User: The target is a B12 binding domain-containing protein from Desulfofustis glycolicus.

Target sequence: MTENVHKCSMISEDVYDRYLEALLRGDSCTCLKIIDGLLDEQVRPIVMYVDLLQRSLYRIGELWEHNRVSVATEHLATTITERTLAAIYPTLSWPENGASR

Starting binder: SASAFYLLASGGLDAIRFKFEKGLSPEETKELAERQLEYNKKARKIIKKRIKEDPDNEEYQKLLDLFNKQIKIYEEIIAKN

The predicted pose of the binder on its target:
Amino acid sequence: MTENVHKCSMISEDVYDRYLEALLRGDSCTCLKIIDGLLDEQVRPIVMYVDLLQRSLYRIGELWEHNRVSVATEHLATTITERTLAAIYPTLSWPENGASR
Amino acid sequence: SASAFYLLASGGLDAIRFKFEKGLSPEETKELAERQLEYNKKARKIIKKRIKEDPDNEEYQKLLDLFNKQIKIYEEIIAKN
Repeated sequence: MTENVHKCSMISEDVYDRYLEALLRGDSCTCLKIIDGLLDEQVRPIVMYVDLLQRSLYRIGELWEHNRVSVATEHLATTITERTLAAIYPTLSWPENGASR
Repeated sequence: SASAFYLLASGGLDAIRFKFEKGLSPEETKELAERQLEYNKKARKIIKKRIKEDPDNEEYQKLLDLFNKQIKIYEEIIAKN
């Protein structure tokens, strides 16, 4: 029996689980490292957006709706997702720079 | 706070239609639209529950309208491809 290679997401469940766990603890550094690794593997930006960023943020929305995460956790996760989105698609939601030092 | 749902809703259609659509085959477009439809239906279900708990919240009603509109668009994309 030939190995069944599905035309599936380039995002393994292990990568998703690690990203979600980092997102839940507010660890933007780990989230960005995971994104950088996927970019180095030339995973398409749309795949990362749908199967990693959107998927994880919907999961956090579910957890927030069921009171399994705080409002602060949900807000931080949204902020981190904006940063990782800018890393994979820099023109989609890039905020104007404020003066910041 | 509904900010995560606004980010998810606003980005999906732009990604398919404006940022990535030129590089997508009809099969890829359908697959992505199916994934977007799934996410939007889940988000709509959550927002409907929140509206029942807090019917005076304008933000939840705006989100419901947005997700209803986007679900229709994705269904049309899927039917077309």

Model: Every structure and every statement about binding here comes from prediction, with nothing measured.

User: What does S1M+E31W do to the binder?

Model: Predicted affinity increases greatly, making this the best design so far. The starting binder has no reliable placement on the target. Now Trp31 rests against the target's Val50, while Met1 grazes its Trp64, Val71 and Glu74. Trading a charge for a large ring plausibly suits the nonpolar surface at Val50, though either substitution could be responsible.

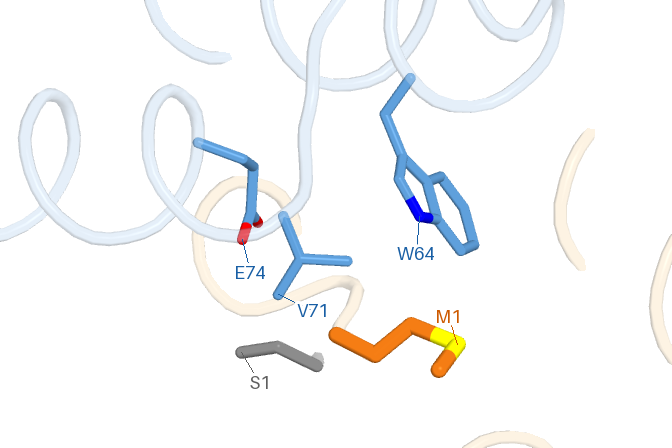
S1M near the target's Trp64, Val71 and Glu74, with the old side chain gray, the new one orange and target residues blue. The close-ups each come from a single predicted structure, whose polar contacts are dashed; the text follows the consensus of the predictions, so the two can differ.

User: What happens with S3N+F20V on top of that?

Model: The pair is predicted to be tolerated, with no real change, and is not kept. Asn3 retains the backbone hydrogen bond to the target's Glu74 and swaps serine's other bonds, to Glu74 and Thr78, for one to His75. Val20 loses phenylalanine's contact with the target's Tyr89, so that contact may be dispensable here.

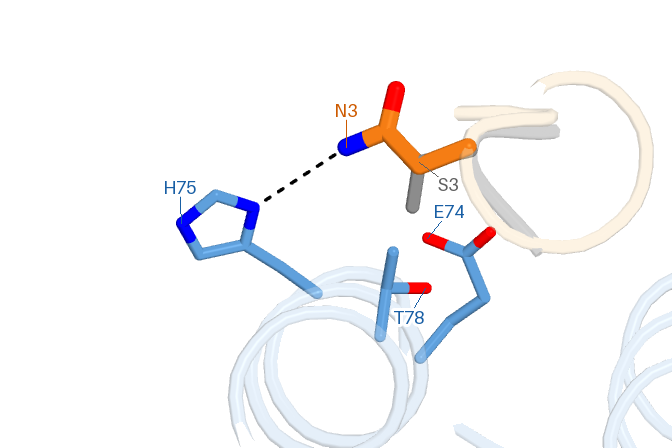
S3N with the target's Glu74, His75 and Thr78.

User: And S3V+Y60W?

Model: Predicted affinity decreases, so both are dropped. Val3 still touches the target's Thr78 but has no hydroxyl, and the position's hydrogen bonds vanish. Trp60 meets the target's Trp64 as tyrosine did. The binder shifts and its Ala4 leaves the target's Ile60 and Glu74, suggesting a loosened first helix.

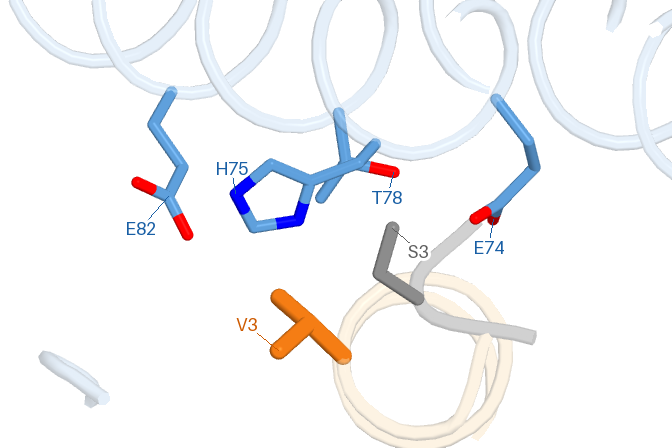
S3V with the target's Glu74, His75, Thr78 and Glu82.

User: How does Y6F+G12I+L32A fare?

Model: It is predicted to diminish binding and is set aside. Phe6 gains the target's Tyr58, Gly61 and Trp64, and Ile12 reaches its Tyr49, Gln54 and Leu85. However, Ala32 only skims the target's Ile46, which leucine covered, and the binder moves, losing its Ser3 hydrogen bonds. These losses may outweigh the added nonpolar contact.

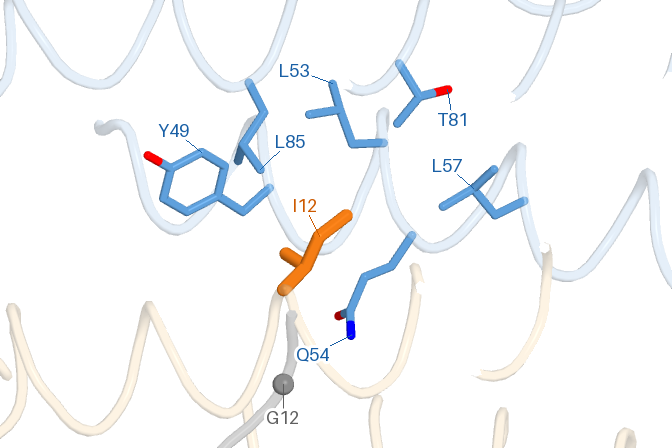
G12I among the target's Tyr49, Gln54, Leu57 and Leu85.

User: What about A2V+Q36I?

Model: Predicted affinity is essentially unchanged, and the best design so far stands. Ile36 replaces a hydrogen bond to the target's Gln54 with packing against Val50 and Gln54, while Val2 leaves the target's Trp64. The binder repositions and loses its Ser3 hydrogen bonds, but its Phe5 gains the target's Glu62 and Glu65, perhaps compensating.

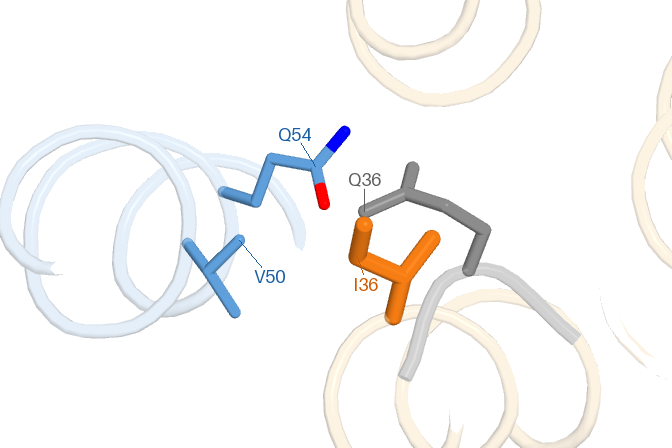
Q36I beside the target's Val50 and Gln54.

User: What comes of E28H+Y39F+K49R?

Model: This set is predicted to be highly damaging and is discarded. His28 lacks the negative charge that formed a salt bridge with the target's Arg44. Phe39 lacks the hydroxyl that bonded to the target's Val50 backbone, and also loses Tyr58. Arg49 gains a salt bridge to the target's Glu65, apparently too little to make up for them.

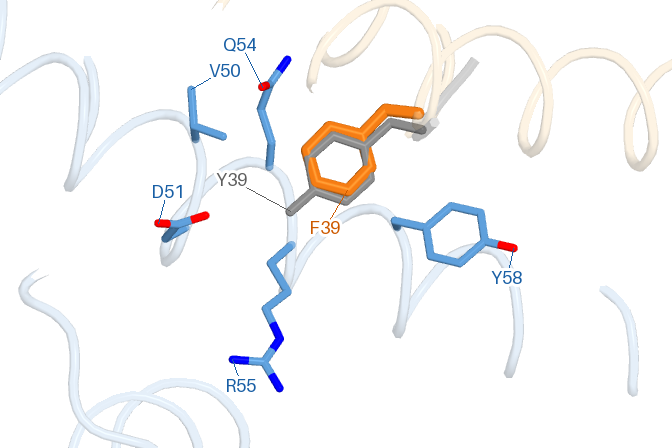
Y39F with the target's Val50, Asp51, Gln54, Arg55 and Tyr58.

User: And S3L+A4V+A43M?

Model: Predicted affinity falls steeply, and none is retained. Leu3 forfeits serine's hydrogen bonds. Ala4 nestled against the target's Leu57, Ile60 and Glu74, with backbone bonds to Glu74 and Thr78, whereas Val4 only touches Glu74. A branched side chain may be too bulky for so close an approach. Met43 simply keeps alanine's contact with the target's Tyr58.

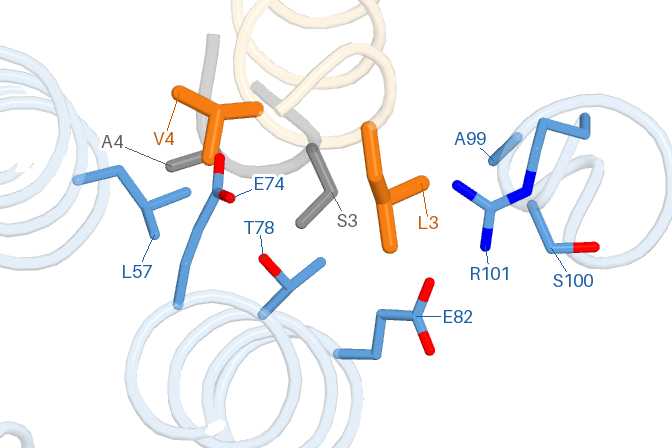
A4V and S3L near the target's Leu57, Glu74, Thr78 and Glu82.

User: What is the result of F5L+F20I?

Model: The pair is predicted to be damaging and is left behind. Leu5 keeps the target's Gly61 but loses Tyr58, while Ile20 moves from the target's Tyr89 to Ile46. Since the design with valine at position 20 held level, losing the ring at position 5 seems the likelier cause.

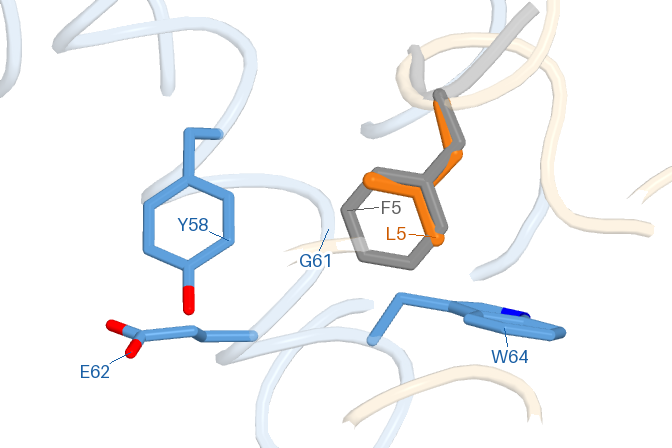
F5L with the target's Tyr58, Gly61, Glu62 and Trp64.

User: How about A4G+E28Q+K42V?

Model: These are predicted to diminish binding sharply, so they are dropped. Without alanine's methyl group, Gly4 only brushes the target's Leu57 and Thr78, and the binder shifts. Glycine also tends to destabilize helices. Neutral Gln28 gives up the salt bridge to the target's Arg44, while Val42 preserves lysine's contact with the target's Tyr58.

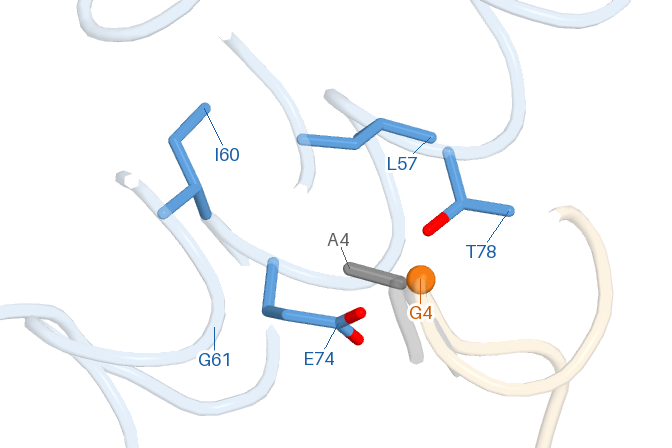
A4G amid the target's Leu57, Ile60, Gly61, Glu74 and Thr78.

User: What does G12I+L13S+F20E do?

Model: It is predicted to boost binding and becomes the best design so far. Ile12 lies against the target's Tyr49 and Leu85, where glycine offered almost nothing, and Ser13 lightly meets Tyr49 and Gln54. Glu20 keeps contact with the target's Tyr89, adds a hydrogen bond to it and reaches Ile46. The second helix appears better seated. G12I also featured in a round with lower predicted affinity, so its companions seem to matter.

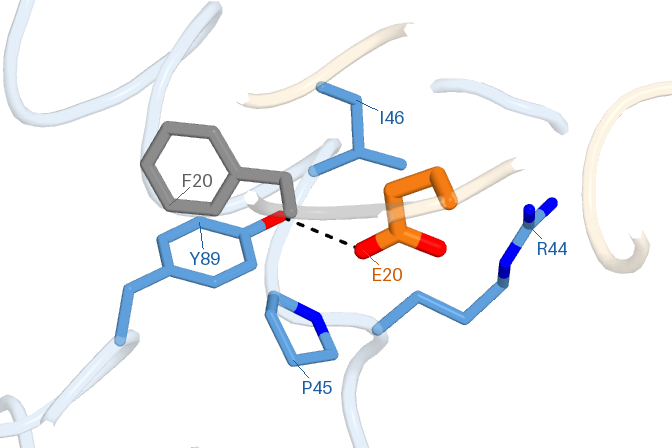
F20E by the target's Arg44, Pro45, Ile46 and Tyr89, with the old binder laid onto the new pose.

User: From that design, what about F5A+E28Q+R50E?

Model: Predicted affinity decreases drastically, and all are rejected. Ala5 trades the target's Tyr58 and Gly61 for Leu57 and Glu74, and Gln28 again loses the bridge to the target's Arg44. Arg50 formed a salt bridge and a hydrogen bond with the target's Glu65, whereas Glu50 brings a like charge close to it, probably causing repulsion.

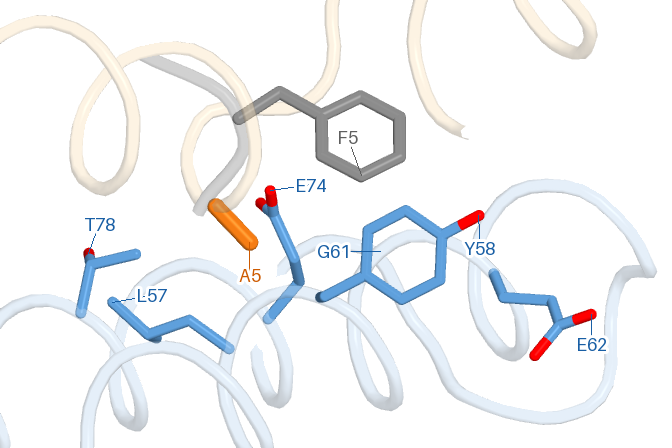
F5A with the target's Leu57, Tyr58, Gly61 and Glu74.

User: And R35Q+K45R?

Model: A large decrease in affinity is predicted, so neither stays. Gln35 still touches the target's Val50 but cannot form arginine's salt bridge with Asp51. Arg45 only grazes the target's Tyr58, where lysine had no lasting contact. The missing charge pair is the more likely explanation.

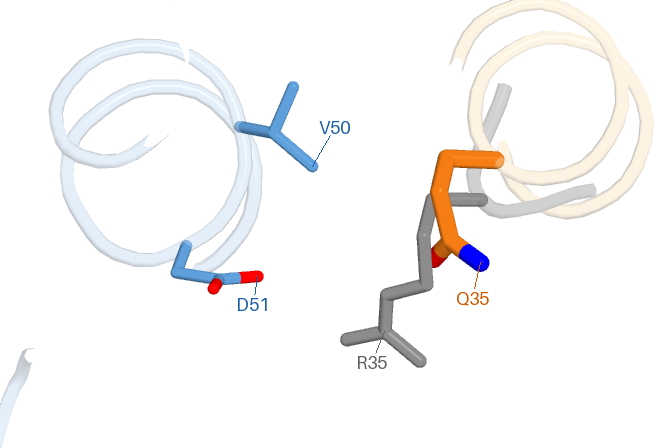
R35Q beside the target's Val50 and Asp51.

User: What follows from L7E+L8I+R35A?

Model: The combination is predicted to be severely damaging and is not adopted. Leu7 lay across the target's Leu57, Thr78, Thr81 and Glu82, while Glu7 makes no stable contact, perhaps because its charge suits neither the nonpolar surface nor Glu82. Ile8 moves from the target's Gln54, Leu57 and Tyr58 to Thr78 and Glu82. Ala35 removes the bridge to the target's Asp51.

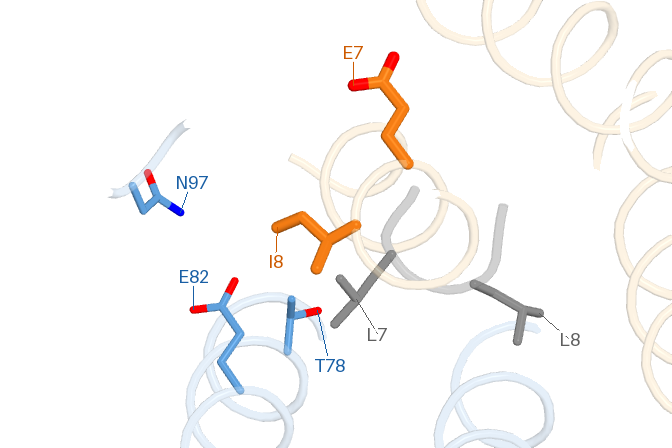
L8I and L7E near the target's Thr78, Glu82 and Asn97, with the old binder laid onto the new pose.

User: How does L8A+W31F+A43P turn out?

Model: It is predicted to be advantageous and is carried forward as the best design so far. Ala8 keeps the target's Leu57 and Tyr58 and gains a backbone hydrogen bond to Gln54, so a smaller side chain may let the helix settle closer. Pro43 retains the target's Tyr58 and adds Glu62, which the binder's Phe5 now also reaches. Phe31 surrenders tryptophan's contacts with the target's Cys8, Ile46, Val47 and Val50, so these look dispensable in this design.

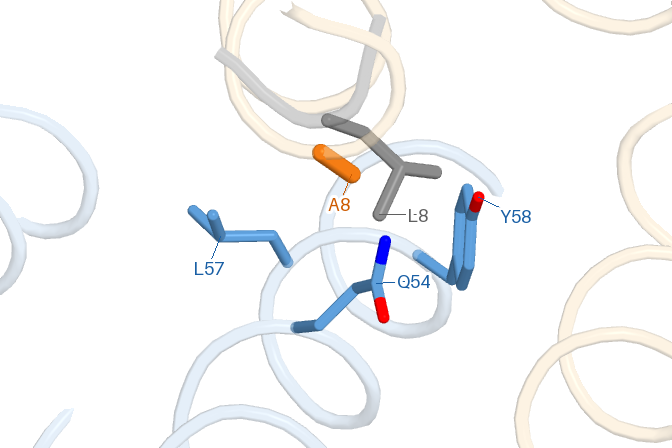
L8A with the target's Gln54, Leu57 and Tyr58.

User: What about K19I+Q36N+R50K next?

Model: Predicted affinity drops markedly, and the set is discarded. Ile19 loses lysine's contact with the target's Tyr89. The shorter Asn36 still bonds to the target's Gln54 but no longer touches Val50. Lys50 keeps the salt bridge to the target's Glu65 without arginine's hydrogen bond to its backbone. Reach and shape may matter even where polarity is conserved.

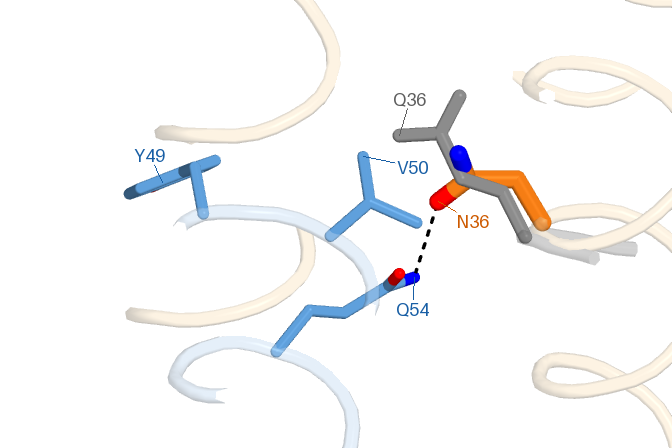
Q36N near the target's Tyr49, Val50 and Gln54.

User: And A2I+G11Q+P43A?

Model: This is predicted to diminish binding strongly and is not kept. Ile2 meets the target's Trp64 as alanine did, and position 11 stays out of contact. Ala43 loses the target's Glu62, and the binder's Phe5 loses Glu62 and Glu65. That hints at a role for proline, but these contacts do not fully explain so large a change.

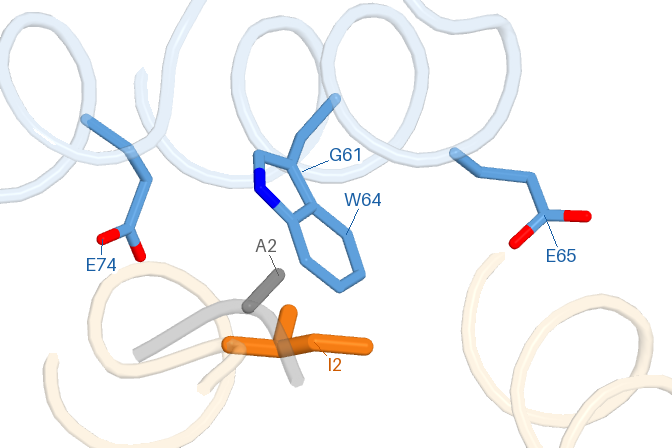
A2I with the target's Gly61, Trp64, Glu65 and Glu74.

User: What is the effect of S13L+E20R+Y39R?

Model: Predicted affinity decreases greatly, so all are dropped. Leu13 leaves the target's Tyr49, and Arg20 loses glutamate's hydrogen bonds to the target's Tyr89 and Ile46 backbone. Arg39 forms a salt bridge with the target's Asp51 but sits close to its positive Arg55. The binder shifts, possibly from both lost anchoring and repulsion.

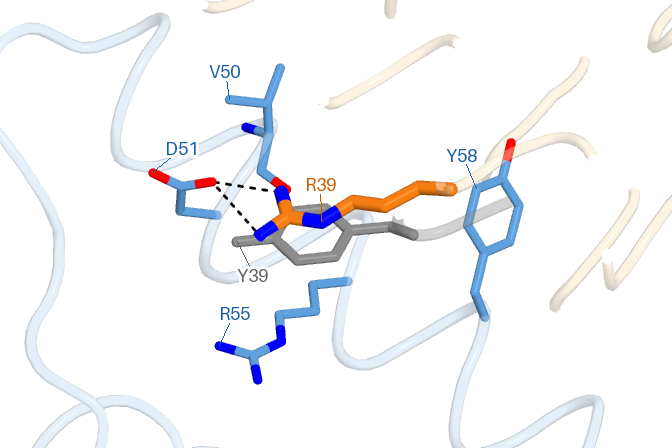
Y39R among the target's Val50, Asp51, Arg55 and Tyr58.

User: How about F31W+R50K?

Model: The pair is predicted to be very damaging, and neither is retained. Trp31 regains the target's Ile46, Val47 and Val50, but the binder moves and its Ala4 leaves the target's Ile60. Lys50 touches the target's Trp64 and Glu65 with neither of arginine's polar bonds. R50K recurs in steep predicted declines, which casts suspicion on it, although it never appears alone.

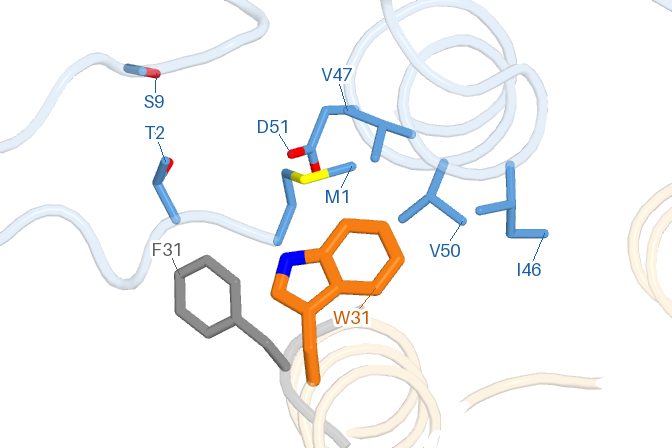
F31W near the target's Ser9, Ile46, Val47 and Val50.

User: And A4D+I16V+G23L?

Model: These are predicted to diminish binding severely and are set aside. Asp4 loses all of alanine's steady contacts, plausibly because it brings a negative charge to a snug site beside the target's Glu74. Val16 keeps the target's Ile46, Tyr49 and Tyr89, and Leu23 keeps the backbone bond to its Arg44, leaving A4D as the main suspect.

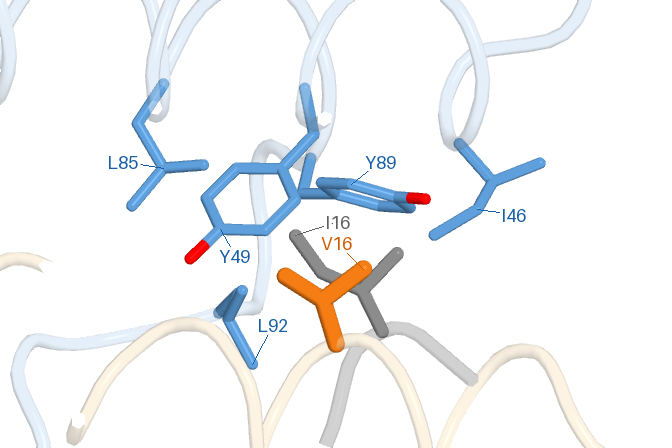
I16V with the target's Ile46, Tyr49, Leu85 and Tyr89.

User: Which design is best overall?

Model: The one from the L8A+W31F+A43P round. It carries S1M+L8A+G12I+L13S+F20E+E31F+A43P relative to the start, with far higher predicted affinity and a confidently modelled interface.

Final binder: MASAFYLAASGISDAIRFKEEKGLSPEETKFLAERQLEYNKKPRKIIKKRIKEDPDNEEYQKLLDLFNKQIKIYEEIIAKN

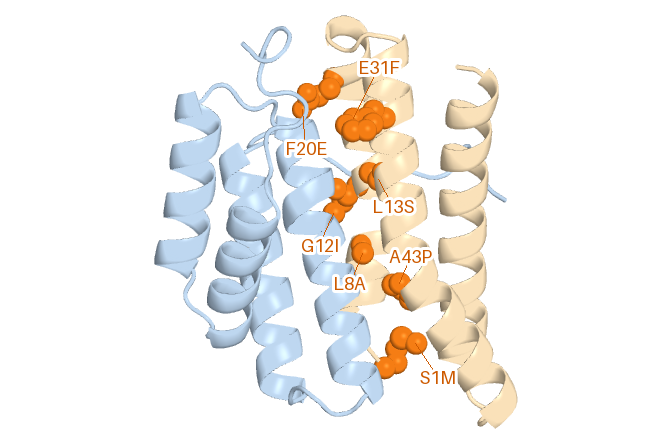
The final complex, with the target pale blue, the binder pale orange and side chains that differ from the start as orange spheres.

User: What does this target want from a binder?

Model: Substitutions always came in groups, so individual preferences are inferences. In the binder's first helix, the predictions favor a small polar residue at position 3 by the target's Glu74, alanine at 4 and 8 against its Leu57, an aromatic ring at 5 over its Tyr58 and Gly61, and leucine at 7 by its Thr78.

In the second helix, they favor nonpolar Ile12 and Ile16 along the target's Tyr49, with small Ser13 nearby and Glu20 hydrogen bonding to the target's Tyr89.

In the third, they favor Leu32 against the target's Ile46 and Val50, Tyr39 and Pro43 against its Tyr58, and complementary charges: the binder's Glu28, Arg35 and Arg50 facing the target's Arg44, Asp51 and Glu65, respectively.

The predictions argue against removing those salt bridges, placing like charges near the target's Arg55, Glu65 or Glu74, or changing the binder's Ala4 in size or charge. Extra nonpolar contact seems to offer little when it comes with the loss of these anchors.